Researcher: One phenylalanine stands out on this target, a glyoxalase from Actinomycetes (possibly just one domain of it). It sits in a helix, and three separate parts of the starting nanobody reach it. Here are the sequences, each numbered straight through from its first residue.

Target: MTTLYVLDIPEFDDLVRVARDTGYGIRSAGDYVEVTADGPLVLARDAVGARPAIWFAALTGGYSGRLVHLDEDELCLDEG

Starting nanobody: QVQLVESGGGSVQAGGSLRLSCAASGNTEYIVLLGWFRQAPGKEREGVAALLTGNGVTYYADSVKGRFTVSLDNAKNTVYLQMNSLKPEDTALYYCAAVVLVPGGGGRRLELIEYWGQGTQVTVSA

Co-folded model of the target and the binder:
């Protein structure tokens, strides 16, 4: 299971929406939204629409698993 | 408000090294990310290296891994980019960026705000 802890802020509302539409688990946990996947967790920047520097801040809340990559196009975590 | 001032750009021959600095000032205690982006003529701006200040996670573009190192001096609120083994394709305008967590108004308590420096030119000759 792979988890991304997303700050519950307006700048990431589209990220959460895309994650839900992709089929990842979504759970509010205080100041965070927990995004969970069975296996790899992959988010495309184009679908999320985040501004360039804010996109790289998506990991601010932390994650479980292994960061495979984060670039201007894609965020990928896996179970490690 | 956060202000970013880059320095350290210049011209160097291939194989050379440069060190970029970006000093952050203003309301810096809530900076959550400091990083470097670059834009070559005719190309889109791309991420080069970044550091999450809270947990120390770093990002590097594939094209610079092993050659560039991002680091942070917390006491000076200054992020550095050490660029080694420079290649002509590293020629670009290099921008410092900060992502700052600020108190929000309205229905949310927090927001992220993106700040950018003016850029510093790096030119690498063959």
């Amino acid at each position: 299971m792979t988890t991304l802890y997303v700050l519950d802020i307006p700048e990431f509302d589209d990220l959460v929406r895309v994650a839900r539409d992709t089929g990842y688990g979504i759970r509010s946990a205080g100041d965070y939204v927990e995004v969970t996947a069975d296996g790899p967790l992959v988010l495309a920047r184009d679908a999320v629409g985040a501004r360039p520097a804010i996109w790289f801040a998506a990991l601010t809340g932390g994650y479980s698993g292994r960061l495979v990559h984060l670039d201007e196009d894609e965020l990928c975590l896996d179970e490690g | 408000q956060v202000q970013l001032v880059e320095s350290g750009g210049g011209s160097v021959q291939a194989g050379g090294s440069l060190r970029l600095s970006c000093a952050a000032s203003g309301n810096t205690e809530y900076i959550v990310l400091l990083g470097w982006f670059r834009q070559a003529p005719g190309k889109e701006r791309e991420g080069v290296a970044a550091l999450l200040t809270g947990n120390g996670v770093t990002y590097y573009a594939d094209s610079v891994k092993g050659r560039f190192t991002v680091s942070l001096d917390n006491a000076k609120n200054t992020v550095y980019l050490q660029m080694n083994s420079l290649k002509p394709e590293d020629t670009a305008l290099y921008y410092c960026a900060a992502v700052v967590l600020v108190p929000g108004g309205g229905g949310r308590r927090l927001e992220l705000i993106e700040y950018w420096g003016q850029g510093t030119q790096v030119t690498v000759s063959a």

Which residue is it, and what surrounds it?

Modeller: It is the target's Phe56. The binder's Leu33 (CDR1), Phe37 (framework) and Tyr59 (CDR2) all pack on it. Nearby, CDR3 covers a greasy patch around the target's Ile9, Phe12 and Ile54, edged by acids: Asp8, Glu11 and Asp13. Nothing here is measured: the complexes are models, and each binding effect is a prediction scored from those modelled interfaces. Whether any design really binds is unknown. The starting nanobody is our first baseline.

Researcher: If we make p.Glu114Leu, late in CDR3, do we lose affinity?

Modeller: Yes, predicted affinity falls, so the baseline stays. The binder's Glu114 uses its side chain to hydrogen-bond to the target's backbone at Ala53 and Ile54, and it packs on both. With leucine, the model settles on no reliable placement. A likely reason is that leucine's side chain cannot hydrogen-bond at all.

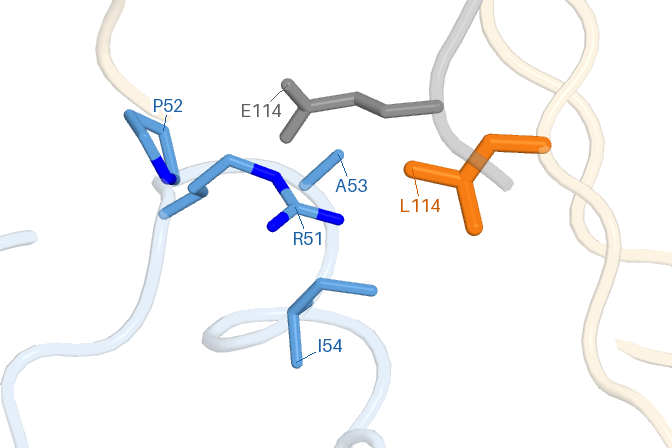
p.Glu114Leu, with the old side chain in gray, the new one in orange and the target's Arg51, Pro52, Ala53 and Ile54 in blue. In every panel, a dashed line is a polar contact in that particular model; the discussion ignores those that don't recur across predictions.

Researcher: Would p.Leu52Ser, in CDR2, hurt how this binder sticks to the target?

Modeller: No, the prediction is no real effect, and the baseline is unchanged. Leu52 packs on the target's Leu59, while serine, small and polar, keeps no lasting contact. That suggests the leucine's single contact contributes little here.

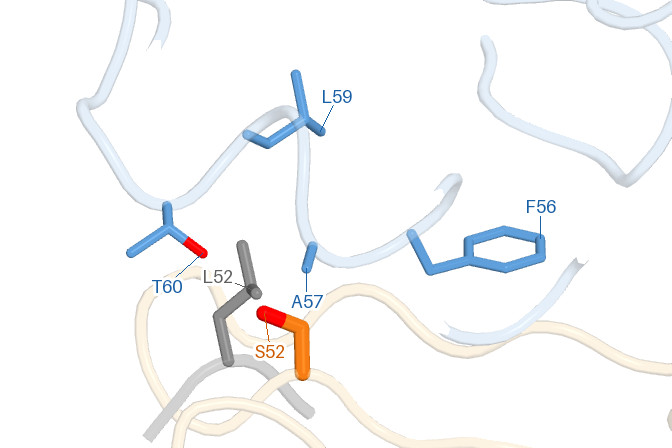
p.Leu52Ser beside the target's Phe56, Ala57, Leu59 and Thr60.

Researcher: Say we engineer p.Leu52Asp into the binder instead. Gain, loss, or no real change in binding?

Modeller: No real change is predicted, and the baseline stays. The contact with the target's Leu59 goes, and Asp52 only grazes Thr60. Elsewhere, the binder's Leu33 stops packing on Ala57, and Val99 stops packing on Ile54 and Ala57. The score hardly registers those losses, and the contacts don't say why.

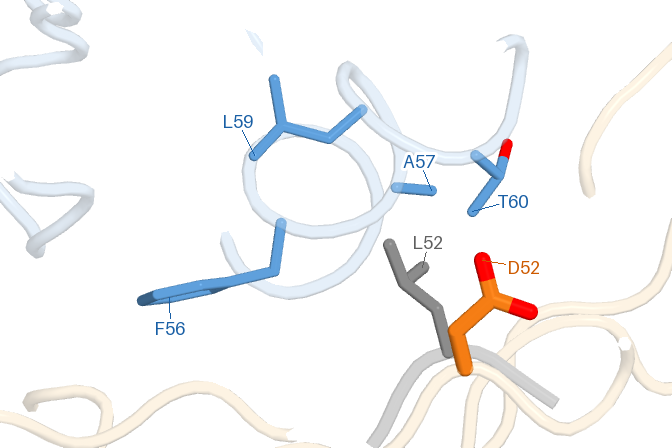
p.Leu52Asp beside the target's Phe56, Ala57, Leu59 and Thr60.

Researcher: Explain what p.Leu33Phe, p.Val99Tyr, p.Leu101Trp and p.Leu112Ser, made together, do to the binding of the binder.

Modeller: They are predicted to impair it, so the baseline holds. In CDR1, Leu33 packs on the target's Phe56 and Ala57. In CDR3, Val99 packs on Ala53, Ile54 and Ala57, and Leu101 brushes Leu7. Leu112, also in CDR3, packs on Ile9, Glu11, Phe12 and Ile54, and its backbone hydrogen-bonds to Glu11. None of the four replacements gets a trustworthy placement. Three add bulk and one swaps grease for a small polar group, but this variant cannot say which matters.

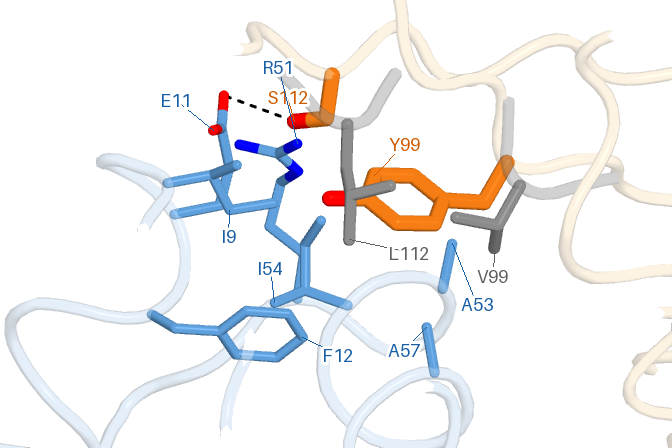
p.Leu112Ser and p.Val99Tyr, with the target's Ile9, Glu11, Phe12, Arg51, Ala53, Ile54 and Ala57.

Researcher: If we make p.Leu101Ala alone, in CDR3, do we lose affinity?

Modeller: No, predicted affinity is kept, and the baseline does not move. Leu101 only skims the target's Leu7, and the smaller alanine has no steady contact. There is probably little there to lose.

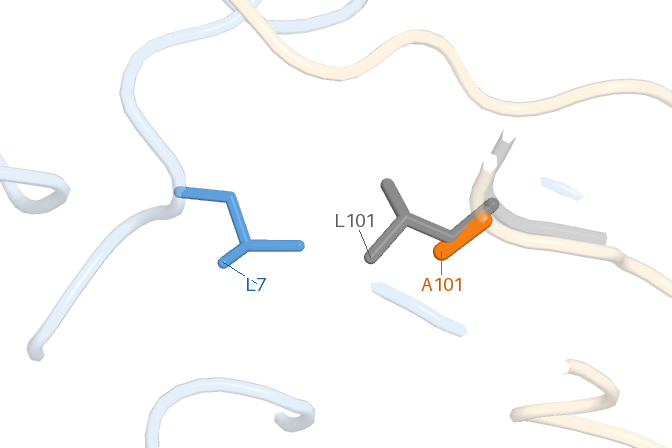
p.Leu101Ala near the target's Leu7.

Researcher: Would p.Tyr59Thr, in CDR2, hurt how this binder sticks to the target?

Modeller: No, it should help, by prediction, and this variant becomes the baseline. Tyr59 packs on the target's Phe56, Leu70 and Asp71; the smaller Thr59 keeps only Leu70. Nearby, the binder's Glu46 is no longer flagged as a like charge close to the target's Glu72 and packs on it instead. Fewer contacts at the changed residue do not explain a gain, so the cause stays open.

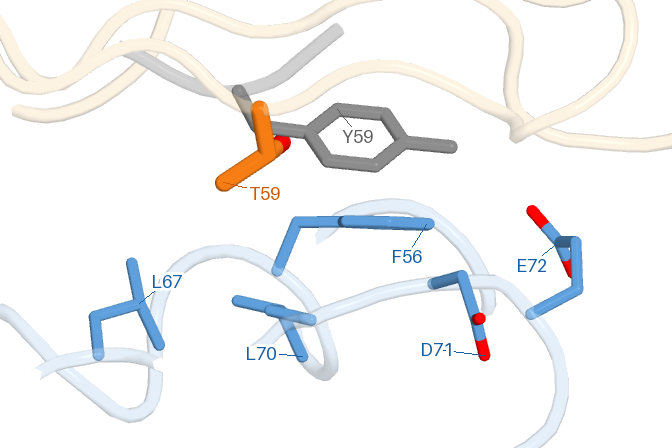
p.Tyr59Thr, with the target's Phe56, Leu67, Leu70, Asp71 and Glu72.

Researcher: Say we engineer p.Leu112His into CDR3. Gain, loss, or no real change?

Modeller: Loss, and a large one by prediction; the baseline stays. Leu112 still packs on the target's Ile9, Glu11, Phe12 and Ile54, with its backbone bonded to Glu11. Histidine finds no dependable pose. It is more polar than leucine, which probably suits this greasy patch poorly.

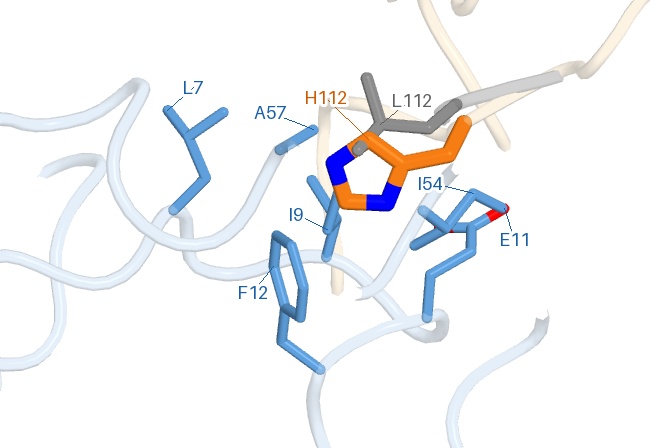
p.Leu112His laid onto the earlier design's pose, with the target's Leu7, Ile9, Glu11, Phe12, Ile54 and Ala57.

Researcher: Explain what p.Arg109Ala, also in CDR3, does to the binding of the binder.

Modeller: It leaves predicted binding about unchanged, and the baseline stays. In this baseline, Arg109 forms a salt bridge with the target's Asp31. Alanine has no charge to offer and touches nothing steadily. The modelled salt bridge therefore seems to be worth little in this setting.

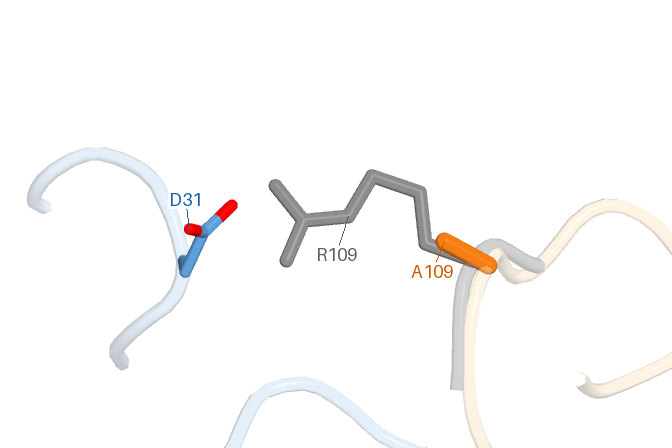
p.Arg109Ala near the target's Asp31.

Researcher: If we make p.Val32Ile, p.Leu52Met, p.Arg109Ile and p.Leu112Tyr together, do we lose affinity?

Modeller: Yes, and the predicted drop is large, so the baseline is kept. Before the changes, Val32 in CDR1 packs on the target's Thr60, Leu52 on Leu59, Arg109 pairs with Asp31, and Leu112 holds its greasy patch and its backbone bond to Glu11. Afterwards none of the four is placed with confidence. Positions 52 and 109 tolerate other single changes, and 112 does not tolerate histidine, so 112 is a reasonable suspect. The group still doesn't prove it.

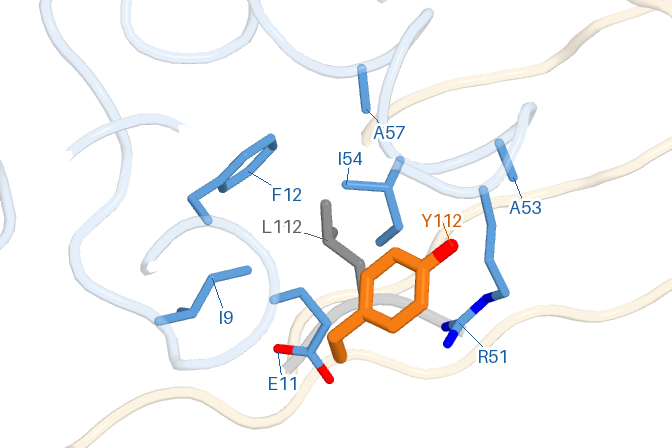
p.Leu112Tyr, with the target's Ile9, Glu11, Phe12, Arg51, Ala53, Ile54 and Ala57.

Researcher: Would p.Leu112Phe hurt how this binder sticks to the target?

Modeller: No, it is expected to help, and it becomes the baseline. Phe112 keeps every contact Leu112 has, including the backbone hydrogen bond to the target's Glu11, and adds packing on Leu7 and Ala57. A larger, fully greasy aromatic ring probably covers more of this patch. Elsewhere the changes are mixed: the binder's Ala50 now packs on Phe56, for example, while Val99 loses Ile54.

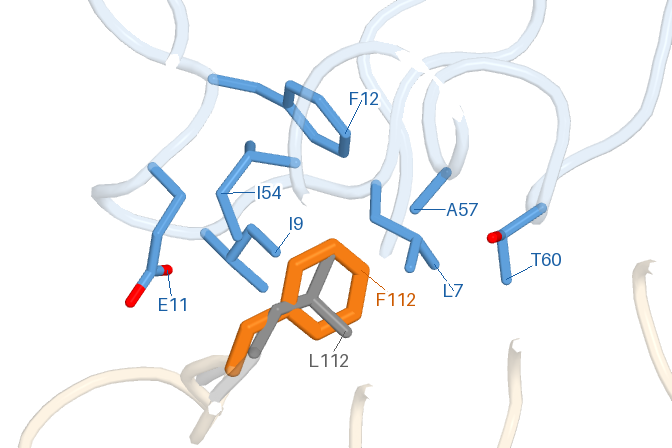
p.Leu112Phe among the target's Leu7, Ile9, Glu11, Phe12, Ile54, Ala57 and Thr60.

Researcher: Say we engineer p.Leu110Gly into CDR3. Gain, loss, or no real change in binding?

Modeller: No real change is predicted, and the baseline stays. Leu110 merely grazes the target's Ile9 and Pro10. Gly110 does the same and also grazes Glu11. Since the leucine's side chain is barely used, removing it plausibly costs little.

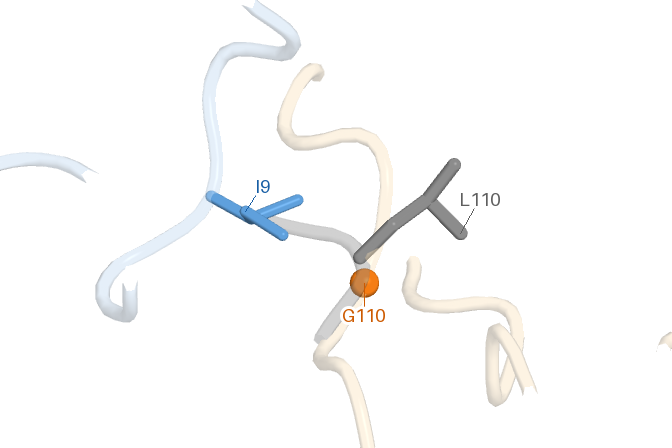
p.Leu110Gly near the target's Ile9.

Researcher: Explain what p.Leu33Phe, p.Leu52Glu, p.Glu111Trp and p.Phe112Trp do together to the binding of the binder.

Modeller: They impair it badly, by prediction, and the baseline stays. Phe33 packs on the target's Phe56 and Ala57 just as Leu33 does. Glu52 gives up Leu59 and only grazes Thr60. Glu111, a like charge near the target's Glu11, becomes a tryptophan with no steady contact. Trp112 matches Phe112's packing but lacks the backbone bond to Glu11. A new salt bridge from the binder's Glu44 to the target's Arg45 does not rescue the score. The lost bond may contribute, but no single change can be blamed.

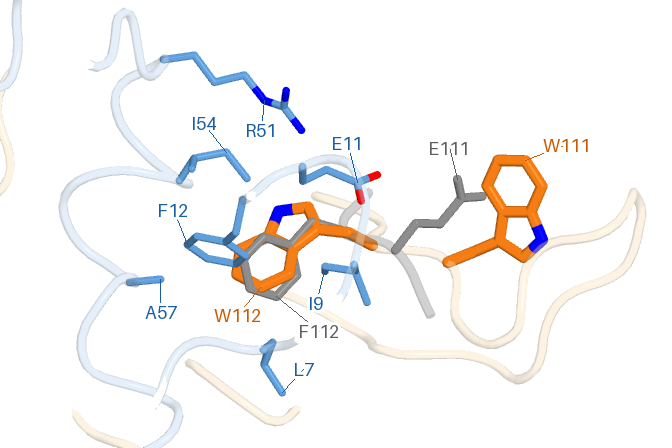
p.Phe112Trp and p.Glu111Trp, with the target's Leu7, Ile9, Glu11, Phe12, Arg51, Ile54 and Ala57.

Researcher: If we make p.Val57Ile, in CDR2, do we lose affinity?

Modeller: No, we gain it, by prediction, and the baseline now carries Ile57. Val57 lightly touches the target's Leu59 and Leu67, whereas Ile57 packs properly on Leu59. The slightly larger greasy side chain probably fills this spot better. The binder's Trp116 loses a contact with Ala53, evidently an affordable price in the model.

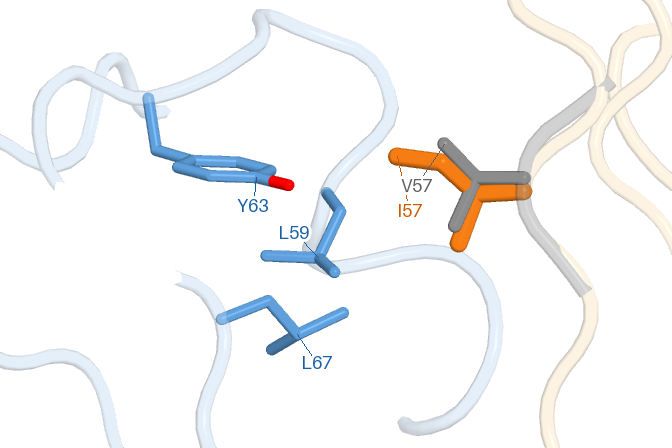
p.Val57Ile beside the target's Leu59, Tyr63 and Leu67.

Researcher: Would p.Leu52Asn, p.Gly54Ile, p.Leu110Gly and p.Glu111His, made together, hurt how this binder sticks to the target?

Modeller: No, the group is predicted to help, and all four changes enter the baseline. In CDR2, Asn52 trades packing on the target's Leu59 for a hydrogen bond to Thr60, and Ile54 packs on Thr60, where Gly54 touches nothing steadily. In CDR3, Gly110 grazes Ile9 and Pro10 as Leu110 does. His111 brushes Ile9, Pro10 and Glu11, replacing an acid that sits near the acidic Glu11. The new Thr60 contacts and the eased repulsion could both contribute, but the credit belongs to the group.

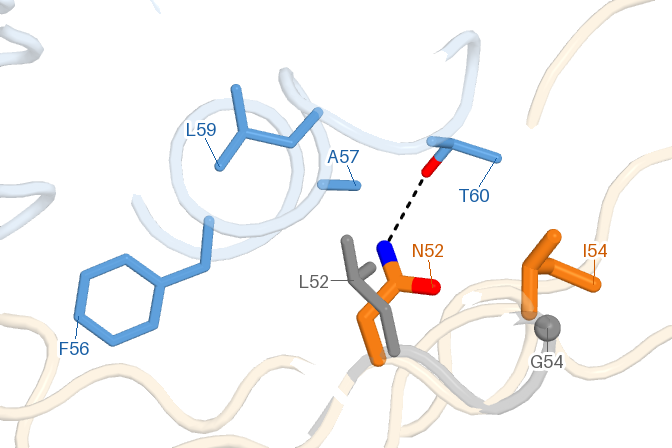
p.Leu52Asn and p.Gly54Ile, with the target's Phe56, Ala57, Leu59 and Thr60.

Researcher: Say we engineer p.Ile57Leu into this baseline. Gain, loss, or no real change?

Modeller: Loss, by prediction, so Ile57 stays in the baseline. Both side chains pack on the target's Leu59 and Leu67, and they are equally greasy and the same size, differing only in where they branch. The listed contacts are identical, so they don't explain the drop.

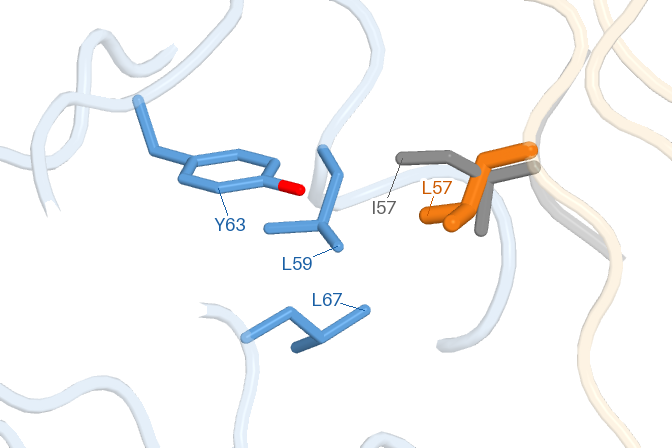
p.Ile57Leu beside the target's Leu59, Tyr63 and Leu67.

Researcher: Explain what p.His111Tyr, in CDR3, does to the binding of the binder.

Modeller: It is predicted to impair binding, and the baseline keeps His111. Tyrosine grazes the same target residues as histidine: Ile9, Pro10 and Glu11. Elsewhere, the binder's Ile57 swaps Leu67 for Tyr63, Thr59 loses Phe56, and Val99 gains Ile54. With gains and losses so mixed, the contacts give no clear reason.

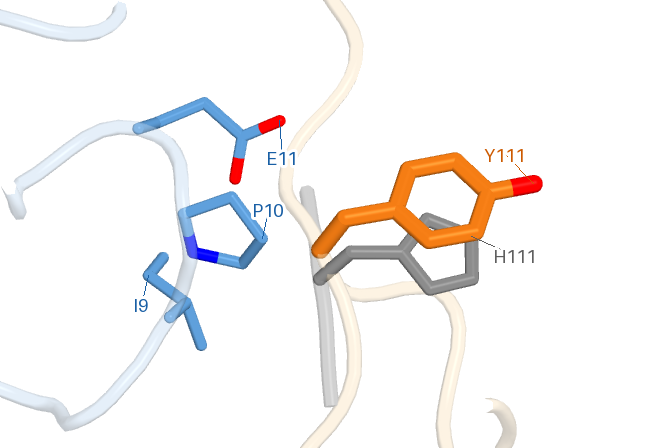
p.His111Tyr near the target's Ile9, Pro10 and Glu11.

Researcher: If we make p.Val32Pro, p.Asn52Asp, p.Ile54Val and p.Phe112Ile together, do we lose affinity?

Modeller: Yes, a great deal is lost by prediction, and the baseline stands. Pro32 and Val54 still pack on the target's Thr60, as Val32 and Ile54 do. Asp52 drops the hydrogen bond to Thr60 and only grazes it and Leu59. Ile112 keeps just Glu11 and Ile54, losing Leu7, Ile9, Phe12, Ala57 and the backbone bond to Glu11. The widest loss of contact is at 112, perhaps because isoleucine is smaller than phenylalanine, though the four changes cannot be separated.

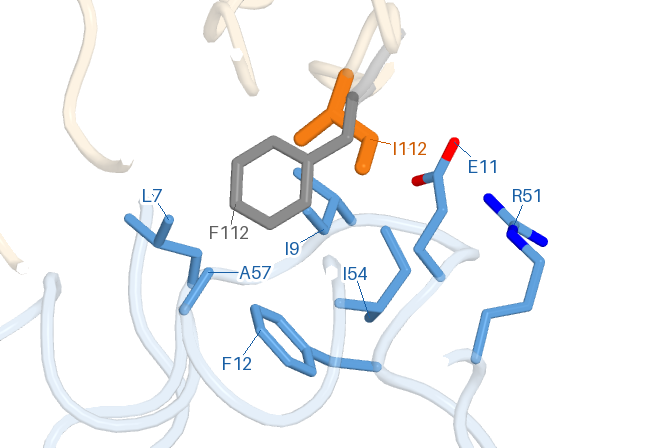
p.Phe112Ile, with the target's Leu7, Ile9, Glu11, Phe12, Arg51, Ile54 and Ala57.

Researcher: Would p.Gly110Ile hurt how this binder sticks to the target?

Modeller: Yes, it's predicted to hurt, and the baseline keeps Gly110. Ile110 itself gains, packing on the target's Ile9 where Gly110 only grazes. Its neighbour Arg109 loses its salt bridge with Asp8, its side-chain hydrogen bond to the backbone of Ile9 and its packing there, and pairs with Asp31 instead. Arg108 picks up Pro10 and Asp13. The added bulk possibly disturbs Arg109's better arrangement.

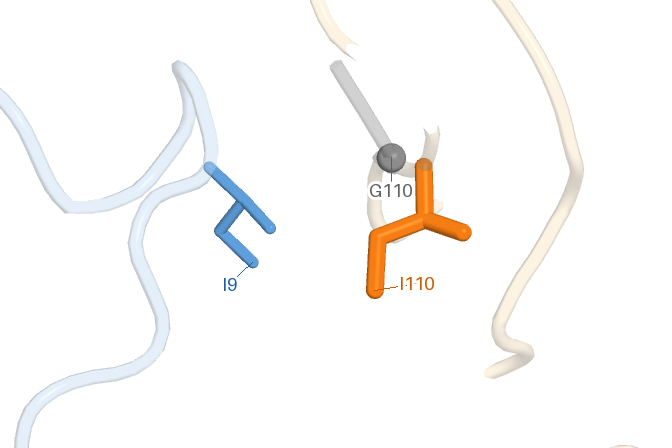
p.Gly110Ile near the target's Ile9.

Researcher: Say we engineer p.Phe112Arg into the binder. Gain, loss, or no real change in binding?

Modeller: Loss, and a large one by prediction; the baseline keeps Phe112. The aromatic ring packs on the target's Leu7, Ile9, Glu11, Phe12, Ile54 and Ala57, and arginine gets no reliable pose in its place. A positive charge probably fits poorly among so many greasy neighbours, even with Glu11 close by.

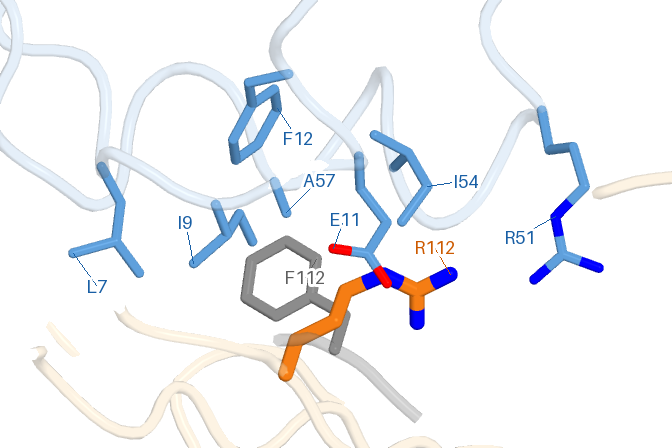
p.Phe112Arg, with the target's Leu7, Ile9, Glu11, Phe12, Arg51, Ile54 and Ala57.

Researcher: Which design is the best overall, then?

Modeller: The current baseline, which is predicted to bind far better than the starting nanobody. It carries p.Leu52Asn, p.Gly54Ile, p.Val57Ile, p.Tyr59Thr, p.Leu110Gly, p.Glu111His and p.Leu112Phe, and its interface is modelled with confidence.

Final design: QVQLVESGGGSVQAGGSLRLSCAASGNTEYIVLLGWFRQAPGKEREGVAALNTINGITTYADSVKGRFTVSLDNAKNTVYLQMNSLKPEDTALYYCAAVVLVPGGGGRRGHFIEYWGQGTQVTVSA

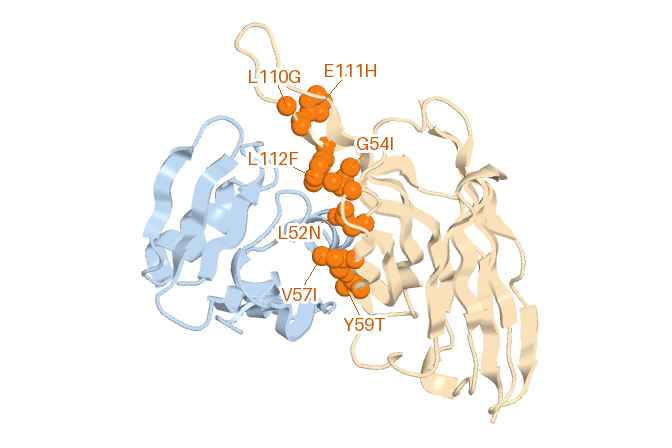
The whole final complex, with the target in pale blue, the binder in pale orange and the side chains that differ from the start as orange spheres.

Researcher: What does this target want from a binder?

Modeller: Above all, the predictions favor a large, greasy aromatic at binder position 112, against the target's Leu7, Ile9, Phe12, Ile54 and Ala57. Phenylalanine beats leucine there, while histidine and arginine alone are heavily penalized. Serine, tyrosine, tryptophan and isoleucine appear only in groups that fail, so their own effects are unproven.

In CDR2, the predictions favor isoleucine at 57, over both valine and leucine, against Leu59 and Leu67. They also favor threonine over tyrosine at 59, for reasons the contacts leave unclear. Asparagine at 52 and isoleucine at 54 both engage Thr60, but they arrive in a group. Position 52 alone looks forgiving, since serine and aspartate match leucine there.

In the rest of CDR3, keep Glu114 rather than leucine; in the final model it pairs with the target's Arg51. Glycine suits 110, where isoleucine scores worse, and histidine is preferred to tyrosine at 111. Arg109 is less certain: alanine is tolerated early on, yet in the final model the arginine pairs with Asp8 and Asp13, and its removal is untested there.

What to avoid, then, is charge or extra polarity at 112, bulk at 110, and the loss of Glu114's hydrogen-bonding side chain.